# Mutating a minibinder against Demequina PqqD

A lone phenylalanine, at the end of a helix, is the only aromatic residue in the site explored here on Coenzyme PQQ synthesis protein D (PqqD) from Demequina. The site also takes in an exposed strand edge and a hairpin mixing hydrophobic and charged side chains. Every structure and binding effect described here was predicted by computation, and none was measured.

Target sequence: MIPDDALVTATWDDLIERDGQALALSGNDVSLLSELATAAVLFCAEGDATVSAIAAHLEELFGAPEGADTSAAVREVLTTLQNRGVVSITG

Starting binder, 94 residues: SRRSWQEILRDRRNKHELTFHVDFAPAERRLEEAYGGRRTEAEDEALLERFFDAIREILADAEELTAEQREELAEIFGIVAVLRKRRIARRRAR

Co-folded model of the target and the binder:
């Protein structure tokens, strides 16, 4: 499980944002990001951020998911982003 | 007001988690065949916007992607990647 104080760093080569979604380039891969993933990545682009800070930011923007733990949803988003080479999670 | 988490998750455009691996040489040739090799930075930006809009239109209309739609998306993603790599290279060369 990723801890709340784990640090998330942006690792994409390029990012194109339009209408709340982004395309992220990392090496030879191009990934379409959801609106949630896009908001998380844009927050990290301003500087490294903890998992808890990202969760707070997404909650401020979008509220909490119905019947679900916000932290669990955010960890899933960040894990996918790391697998795509868009962020790196350390901690 | 602002879209909720639930509204985002229900939007078809957010349901398609797409990553395409790009072979830059063929993608570059397709871009040059379709739009020429002598384009300004402003023309490249206009193409990027067109292609991003095309991606989102396909995804908004599709519950599941057909093989033809996946091929179209792979081509579009490749062209976008080439355009962005050229933009990065131009900025670094200045």
């Amino acid at each position: 499980m990723i801890p709340d104080d784990a640090l998330v760093t942006a690792t994409w080569d390029d990012l194109i944002e339009r209408d709340g979604q982004a395309l992220a380039l990392s090496g030879n891969d191009v990934s379409l990001l959801s609106e949630l993933a896009t908001a998380a990545v844009l927050f990290c682009a301003e500087g490294d951020a903890t998992v808890s800070a990202i969760a707070a930011h997404l909650e401020e923007l979008f509220g909490a998911p119905e019947g679900a733990d916000t932290s669990a949803a955010v960890r899933e988003v960040l894990t996918t982003l790391q697998n795509r080479g868009v962020v790196s999670i350390t901690g | 007001s602002r879209r909720s988490w639930q509204e985002i998750l229900r939007d078809r455009r957010n349901k398609h988690e797409l990553t395409f691996h790009v072979d830059f040489a063929p993608a570059e040739r397709r871009l040059e065949e379709a739009y020429g090799g002598r384009r300004t930075e402003a023309e490249d930006e206009a193409l990027l916007e067109r292609f991003f809009d095309a991606i989102r239109e396909i995804l908004a209309d599709a519950e599941e992607l057909t093989a033809e739609q996946r091929e179209e998306l792979a081509e579009i993603f490749g062209i976008v990647a080439v355009l962005r790599k050229r933009r990065i290279a131009r900025r670094r060369a200045r």

Each trial mutated the current lead, initially this starting binder, and was compared with it. Mutations always refer to the binder.

## The paired strand and its flanks

Trial 1 made F20L. Binder Phe20 lay in the strand that paired with the target, its backbone hydrogen-bonded to target Val30. The variant ranked worse and was set aside. Leu20 kept the backbone bond, and although a few contacts shifted elsewhere, they offered no clear explanation.

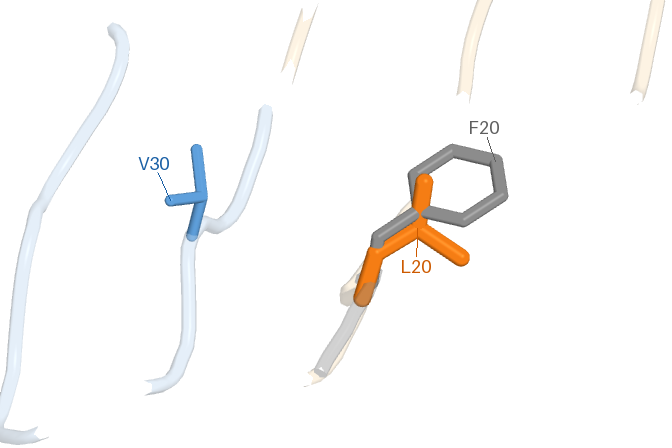
F20L beside target Val30, with the old side chain gray, the new one orange and target residues blue. Dashes in these pictures mark polar contacts in a single prediction; some don't hold up in repeat predictions, and the text doesn't count them.

Trial 2 combined W5F, F24R and I88V. In the binder's first helix, Trp5 nestled among target Leu36, Leu58, Phe62 and the following loop and helix, and bonded backbone to backbone with Phe62. Binder Phe24 rested on target Asn28, and Ile88 on target Asp14. The modelled interaction became far weaker. Phe5 stayed in the pocket but lost the backbone bond and target Ala73, Arg24 only grazed Asn28, and Val88 still met Asp14. The smaller ring was a plausible cause, though not an isolated one.

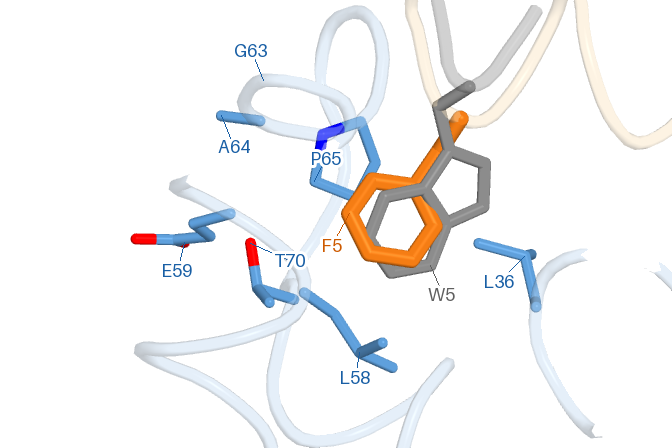
W5F among target Leu36, Leu58, Glu59, Gly63, Ala64, Pro65 and Thr70.

In trial 3, R3K replaced a loop arginine that formed a salt bridge with target Glu35. The ranking was essentially unchanged, and the current lead stayed. Lys3 preserved the bridge, suggesting that either positive side chain could serve.

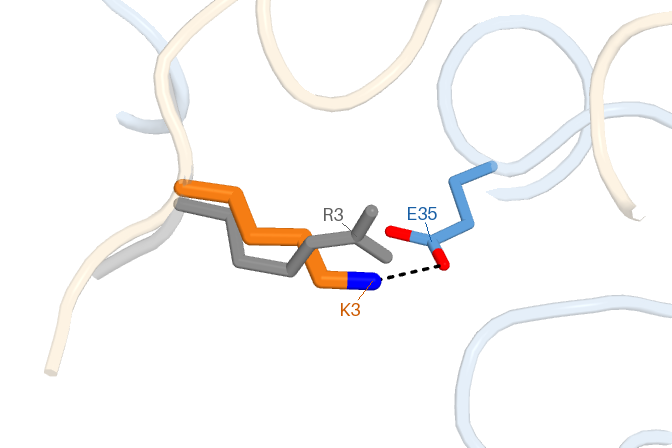
R3K next to target Glu35.

Trial 4 brought together F20G, F52Y and I88L. Besides Phe20 at target Val30 and Ile88 at target Asp14, this altered Phe52, which reached from the binder's third helix across target Ile16, Arg18, Gln21, Ala22 and Leu23. The set was computed to be strongly unfavorable. Tyr52 hydrogen-bonded to the backbone of Arg18 and Gln21 but lost Ile16 and Ala22; Gly20 kept its backbone bond, and Leu88 scarcely reached Asp14. A hydroxyl may have disturbed the hydrophobic fit, or glycine may have loosened the strand.

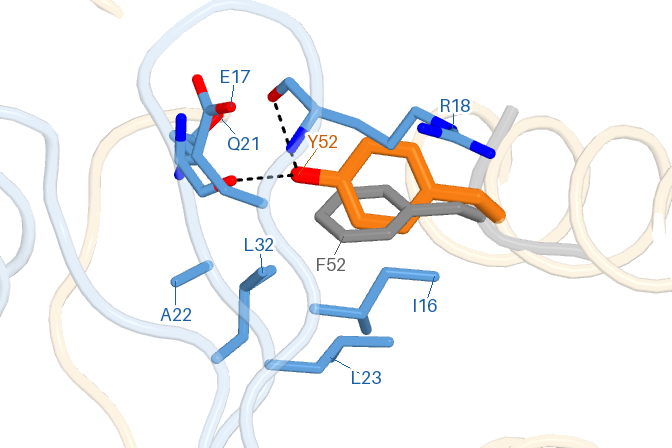
F52Y with target Ile16, Glu17, Arg18, Gln21, Ala22, Leu23 and Leu32.

F24Q, E49A and A81G made up trial 5. Binder Phe24 leaned on target Asn28, Glu49 lay against target Arg18, and Ala81 brushed target Leu25 and Val30. The combination ranked level with the current lead and was not kept. Gln24 held no lasting contact, while Ala49 and Gly81 made only faint ones. The lost contacts may have been minor, or offset by gains such as a salt bridge from binder Arg56 to target Asp19.

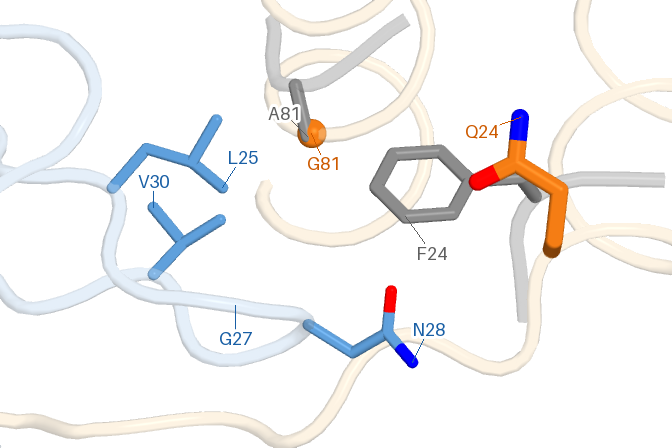
F24Q and A81G near target Leu25, Gly27, Asn28 and Val30.

Trial 6 tested F24N alone, again removing the ring from target Asn28. This was computed to be unfavorable. Asn24 formed a hydrogen bond to Asn28, but binder His21 and Val22 each lost a contact with that residue. Since glutamine had been tolerated in trial 5, the cost may have reflected asparagine's particular geometry more than a need for an aromatic ring.

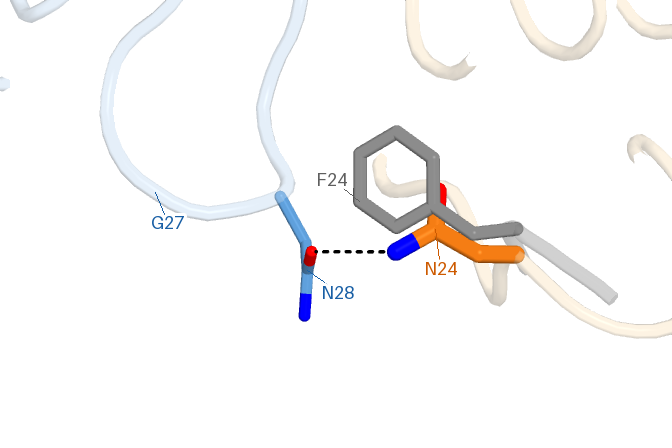
F24N near target Gly27 and Asn28.

Trial 7 placed L18K in the binder's strand, where Leu18 was bonded through its backbone to target Leu32. The design ranked far worse. Lys18 retained that bond, although binder Arg13 lost its bond to target Gln21. These contacts did not account for so large a drop; possibly leucine supported the binder's own hydrophobic packing, where a charge would be costly.

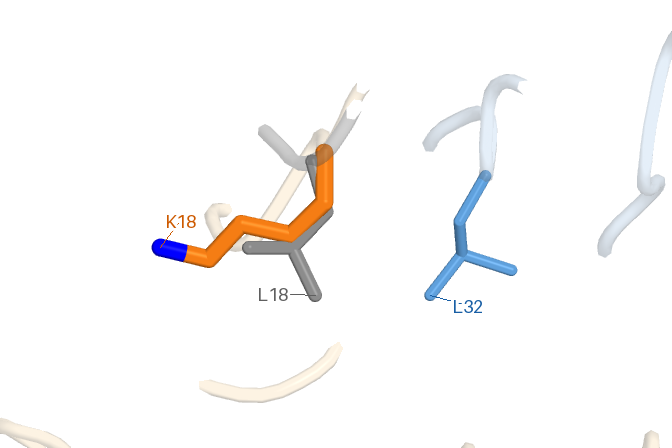
L18K opposite target Leu32.

Trial 8 joined Q6M, F20H and K85T. Binder Gln6 hydrogen-bonded to the backbone of target Ala64 and lay along Pro65 and Glu66. Phe20 paired with target Val30, and Lys85 skimmed target Leu25 and Gly27. The modelled interaction weakened. Met6 kept just a slight touch on Glu66, His20 maintained the pairing, and Thr85 remained peripheral. Losing glutamine's hold on the loop may have mattered, but the Ala64 bond had also vanished in trial 3 without penalty.

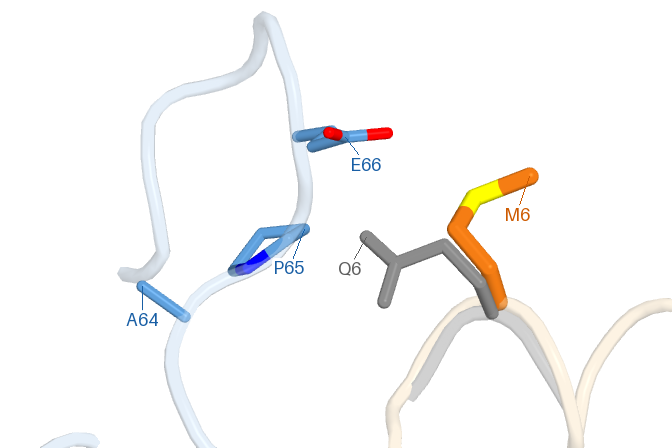
Q6M alongside target Ala64, Pro65 and Glu66.

## The sheet face and nearby loops

In trial 9, F77I replaced a ring in the binder's fourth helix that covered target Leu23, Val30 and Leu32. The computed effect was neutral, so Phe77 remained. Ile77 reached only Val30, while binder Leu59 picked up Leu32. Neighboring hydrophobic side chains apparently could share the covering of this patch.

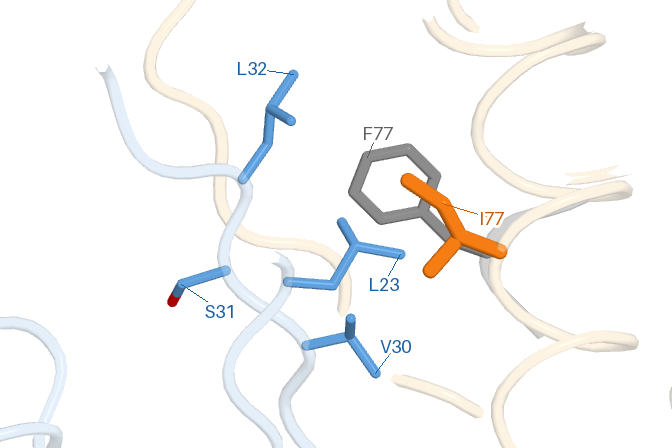
F77I over target Leu23, Val30, Ser31 and Leu32.

Trial 10 introduced S4R, V22I and D61E. Binder Ser4 hardly reached target Phe62, Val22 made backbone hydrogen bonds with target Asn28, and Asp61 had no persistent target contact. This design ranked better and became the current lead, carrying all three mutations forward. Arg4 now lay against Phe62, and Ile22 added contact with target Val30 while staying paired with Asn28. Glu61 remained away from the target, and binder Glu49 gained a salt bridge to target Arg18. Fuller packing may have helped, but no single mutation could be credited.

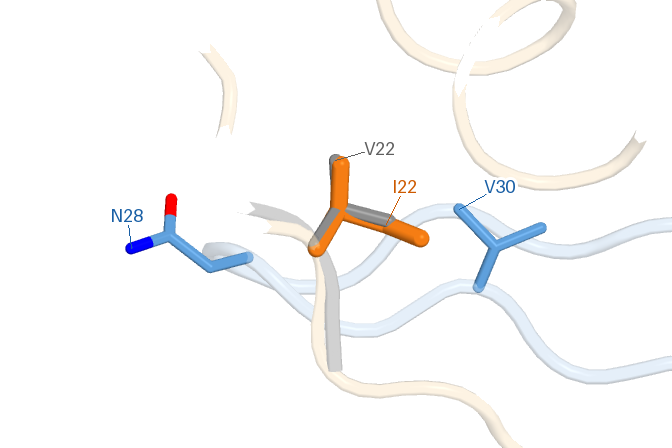
V22I beside target Asn28 and Val30.

Trial 11 was D53V. Binder Asp53 formed a salt bridge with target Arg18 but also sat close to the like-charged target Asp19. The modelled interaction held about steady, and the mutation was dropped. Val53 made no stable contact, so removing an attraction and a repulsion together may have roughly balanced out.

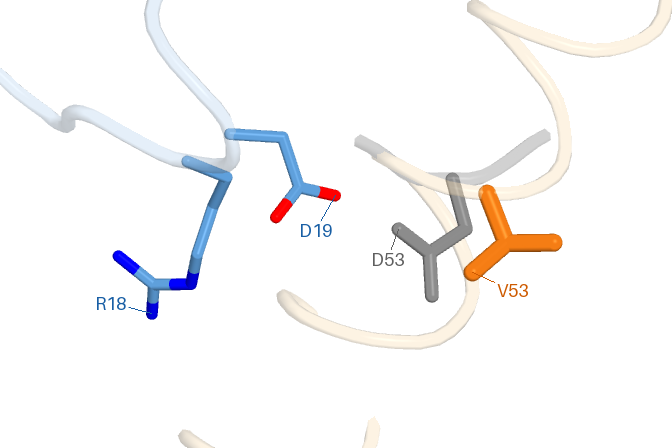
D53V near target Arg18 and Asp19.

R13L, in trial 12, changed a loop residue whose backbone hydrogen-bonded to target Gln21. It ranked about even with the current lead, which was retained. Leu13 made the same bond, consistent with a contact that did not depend on the side chain.

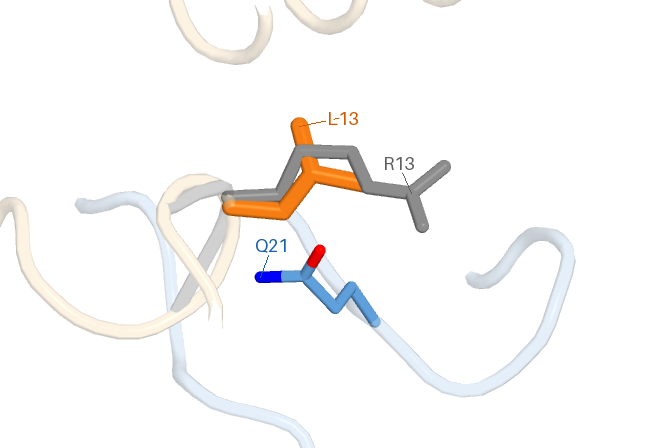
R13L next to target Gln21.

Trial 13 took I88V by itself, shortening the side chain that rested on target Asp14. The ranking hardly moved, and Ile88 stayed. Val88 made only glancing contact with Asp14, so this packing seemed to contribute little. That also made I88V a less likely cause of the drop in trial 2.

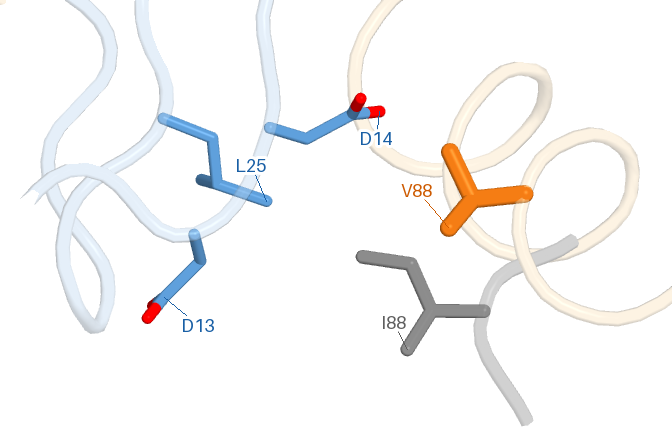
I88V near target Asp13, Asp14 and Leu25.

## The Phe62 pocket and the hairpin

Trial 14 made W5L, at the tryptophan lodged among target Leu36, Leu58, Phe62, Ala64, Pro65 and Thr70. The mutation was computed to be highly unfavorable. Leu5 kept Leu36, Phe62, Pro65 and the backbone bond, but no longer reached Leu58, Ala64 or Thr70, and binder Ile8 lost Leu36. Together with the phenylalanine variant in trial 2, this suggested that the pocket needed the breadth of tryptophan's fused rings.

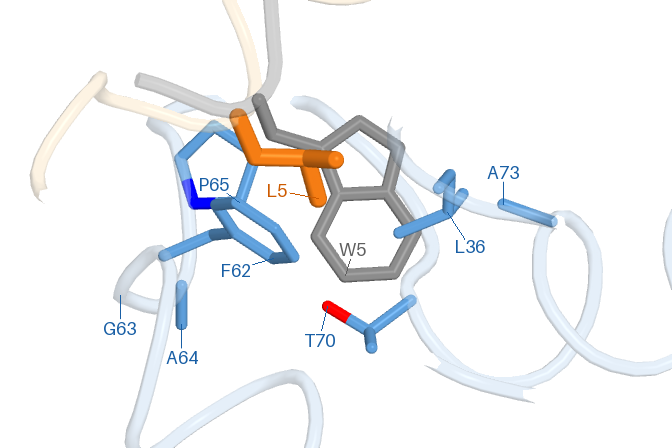
W5L among target Leu36, Phe62, Gly63, Ala64, Pro65, Thr70 and Ala73.

Trial 15 made R84L in the fourth helix. Binder Arg84 lay against target Asp14 and Ile16, with a salt bridge to Asp14 and a hydrogen bond to the backbone of target Leu15. The modelled interaction grew stronger, and this variant became the current lead. Leu84 gave up the polar bonds and settled against Asp14 and target Leu25. Binder Leu48 now reached Ile16, and Arg56 bridged to target Asp19. A compact hydrophobic side chain probably suited this partly greasy surface better than a charge that had to shed water to bind.

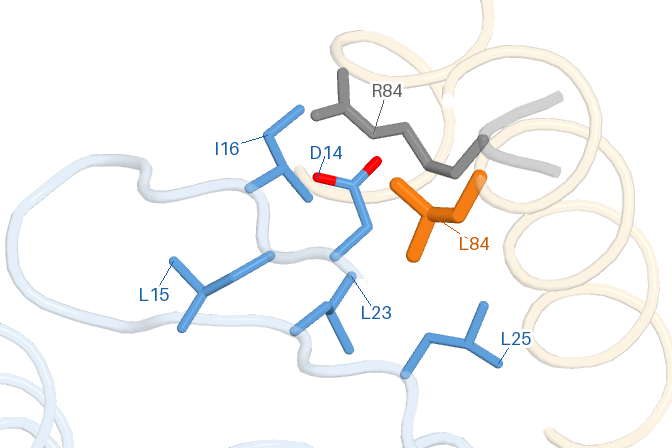
R84L with target Asp14, Leu15, Ile16, Leu23 and Leu25.

Trial 16 combined R3L, D11N and F52H. Binder Arg3 bridged to target Glu35, Asp11 sat near that same negative charge, and Phe52 spanned the target hairpin from Ile16 to Leu23, also touching Leu32. The result ranked far worse. The binder shifted on the target, none of the new residues held a steady contact, and binder Trp5 lost its backbone bond to target Phe62. Polar histidine may have failed to seat on the hairpin, though the lost salt bridge could also have contributed.

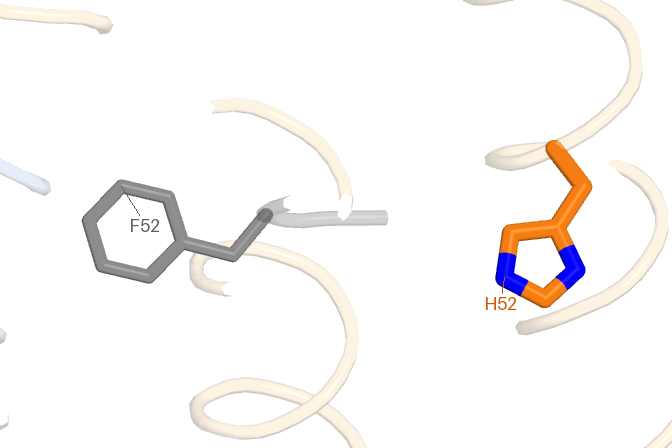
F52H, with the old binder laid onto the new pose and no target residue close enough to be drawn.

## The strand at Val30

Trial 17 tested F20H alone, at the binder residue paired with target Val30. It was computed to make little difference and was not adopted. His20 preserved the backbone bond. This pointed toward the other mutations as the source of the loss in trial 8, although the current lead had changed since then.

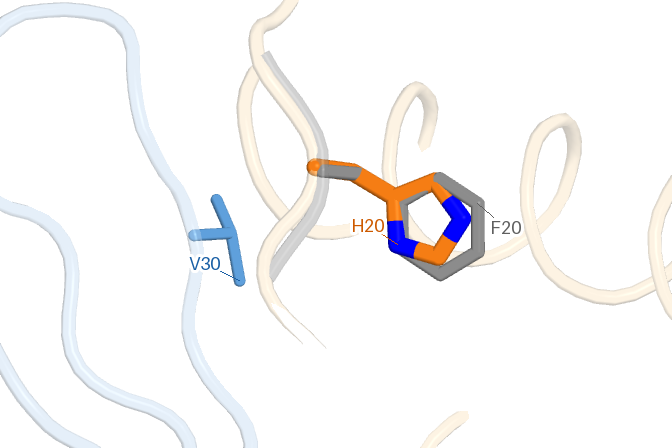
F20H opposite target Val30.

In trial 18, F20N removed the ring altogether from that same Val30-paired position. The modelled interaction was about as strong as before, and Phe20 stayed. Asn20 also kept the backbone bond. An aromatic side chain thus seemed unnecessary in this background, leaving the earlier cost of leucine unexplained.

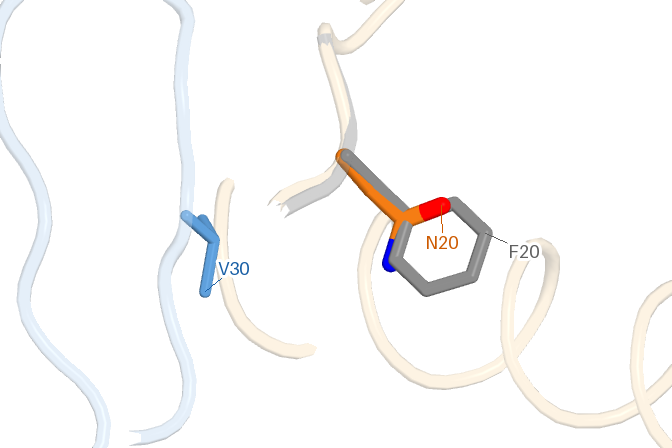
F20N opposite target Val30.

## The assembled interface

The best design was the one from trial 15, carrying S4R, V22I, D61E and R84L. It ranked far better than the starting binder, and its interface was predicted with confidence.

Final binder: SRRRWQEILRDRRNKHELTFHIDFAPAERRLEEAYGGRRTEAEDEALLERFFDAIREILAEAEELTAEQREELAEIFGIVAVLLKRRIARRRAR

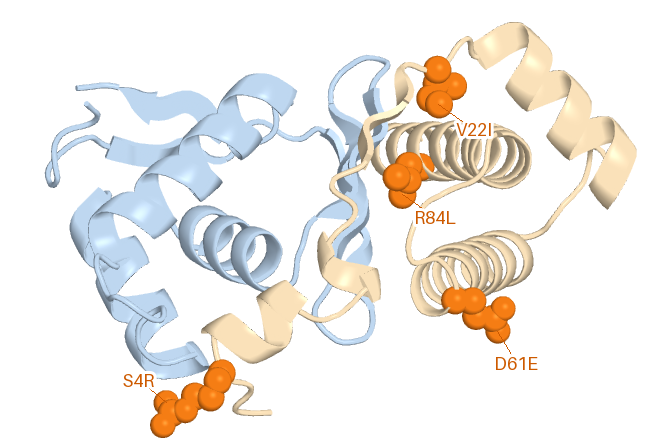
The whole final complex, with the target pale blue, the binder pale orange and side chains that differ from the start shown as orange spheres.

The predictions favored a binder that paired a strand with the target and gripped hydrophobic surfaces on either side. The clearest preference was for tryptophan at binder position 5, filling the pocket around target Leu36, Leu58 and Phe62; smaller side chains there are best avoided. Phenylalanine at 52 appeared to suit the hairpin, although its more polar replacements were tested only alongside other mutations.

Binder positions 18, 20 and 22 carried the backbone pairing with target Leu32, Val30 and Asn28. The predictions favored leucine over lysine at 18. Position 20 accepted phenylalanine, histidine or asparagine, whereas leucine at 20 and asparagine at 24 ranked worse. Isoleucine at 22 and arginine at 4 were favored as part of a group with Glu61.

Over the sheet, the predictions preferred leucine to arginine at binder position 84, with binder Arg87 and Arg91 supplying salt bridges to target Asp14 in the final model. Position 77 accepted either phenylalanine or isoleucine, position 3 accepted either arginine or lysine opposite target Glu35, and positions 13, 53 and 88 tolerated the single substitutions tried. Overall, the models favored keeping the hydrophobic anchors full and the strand paired, and avoiding trades of snug packing for extra polar bonds.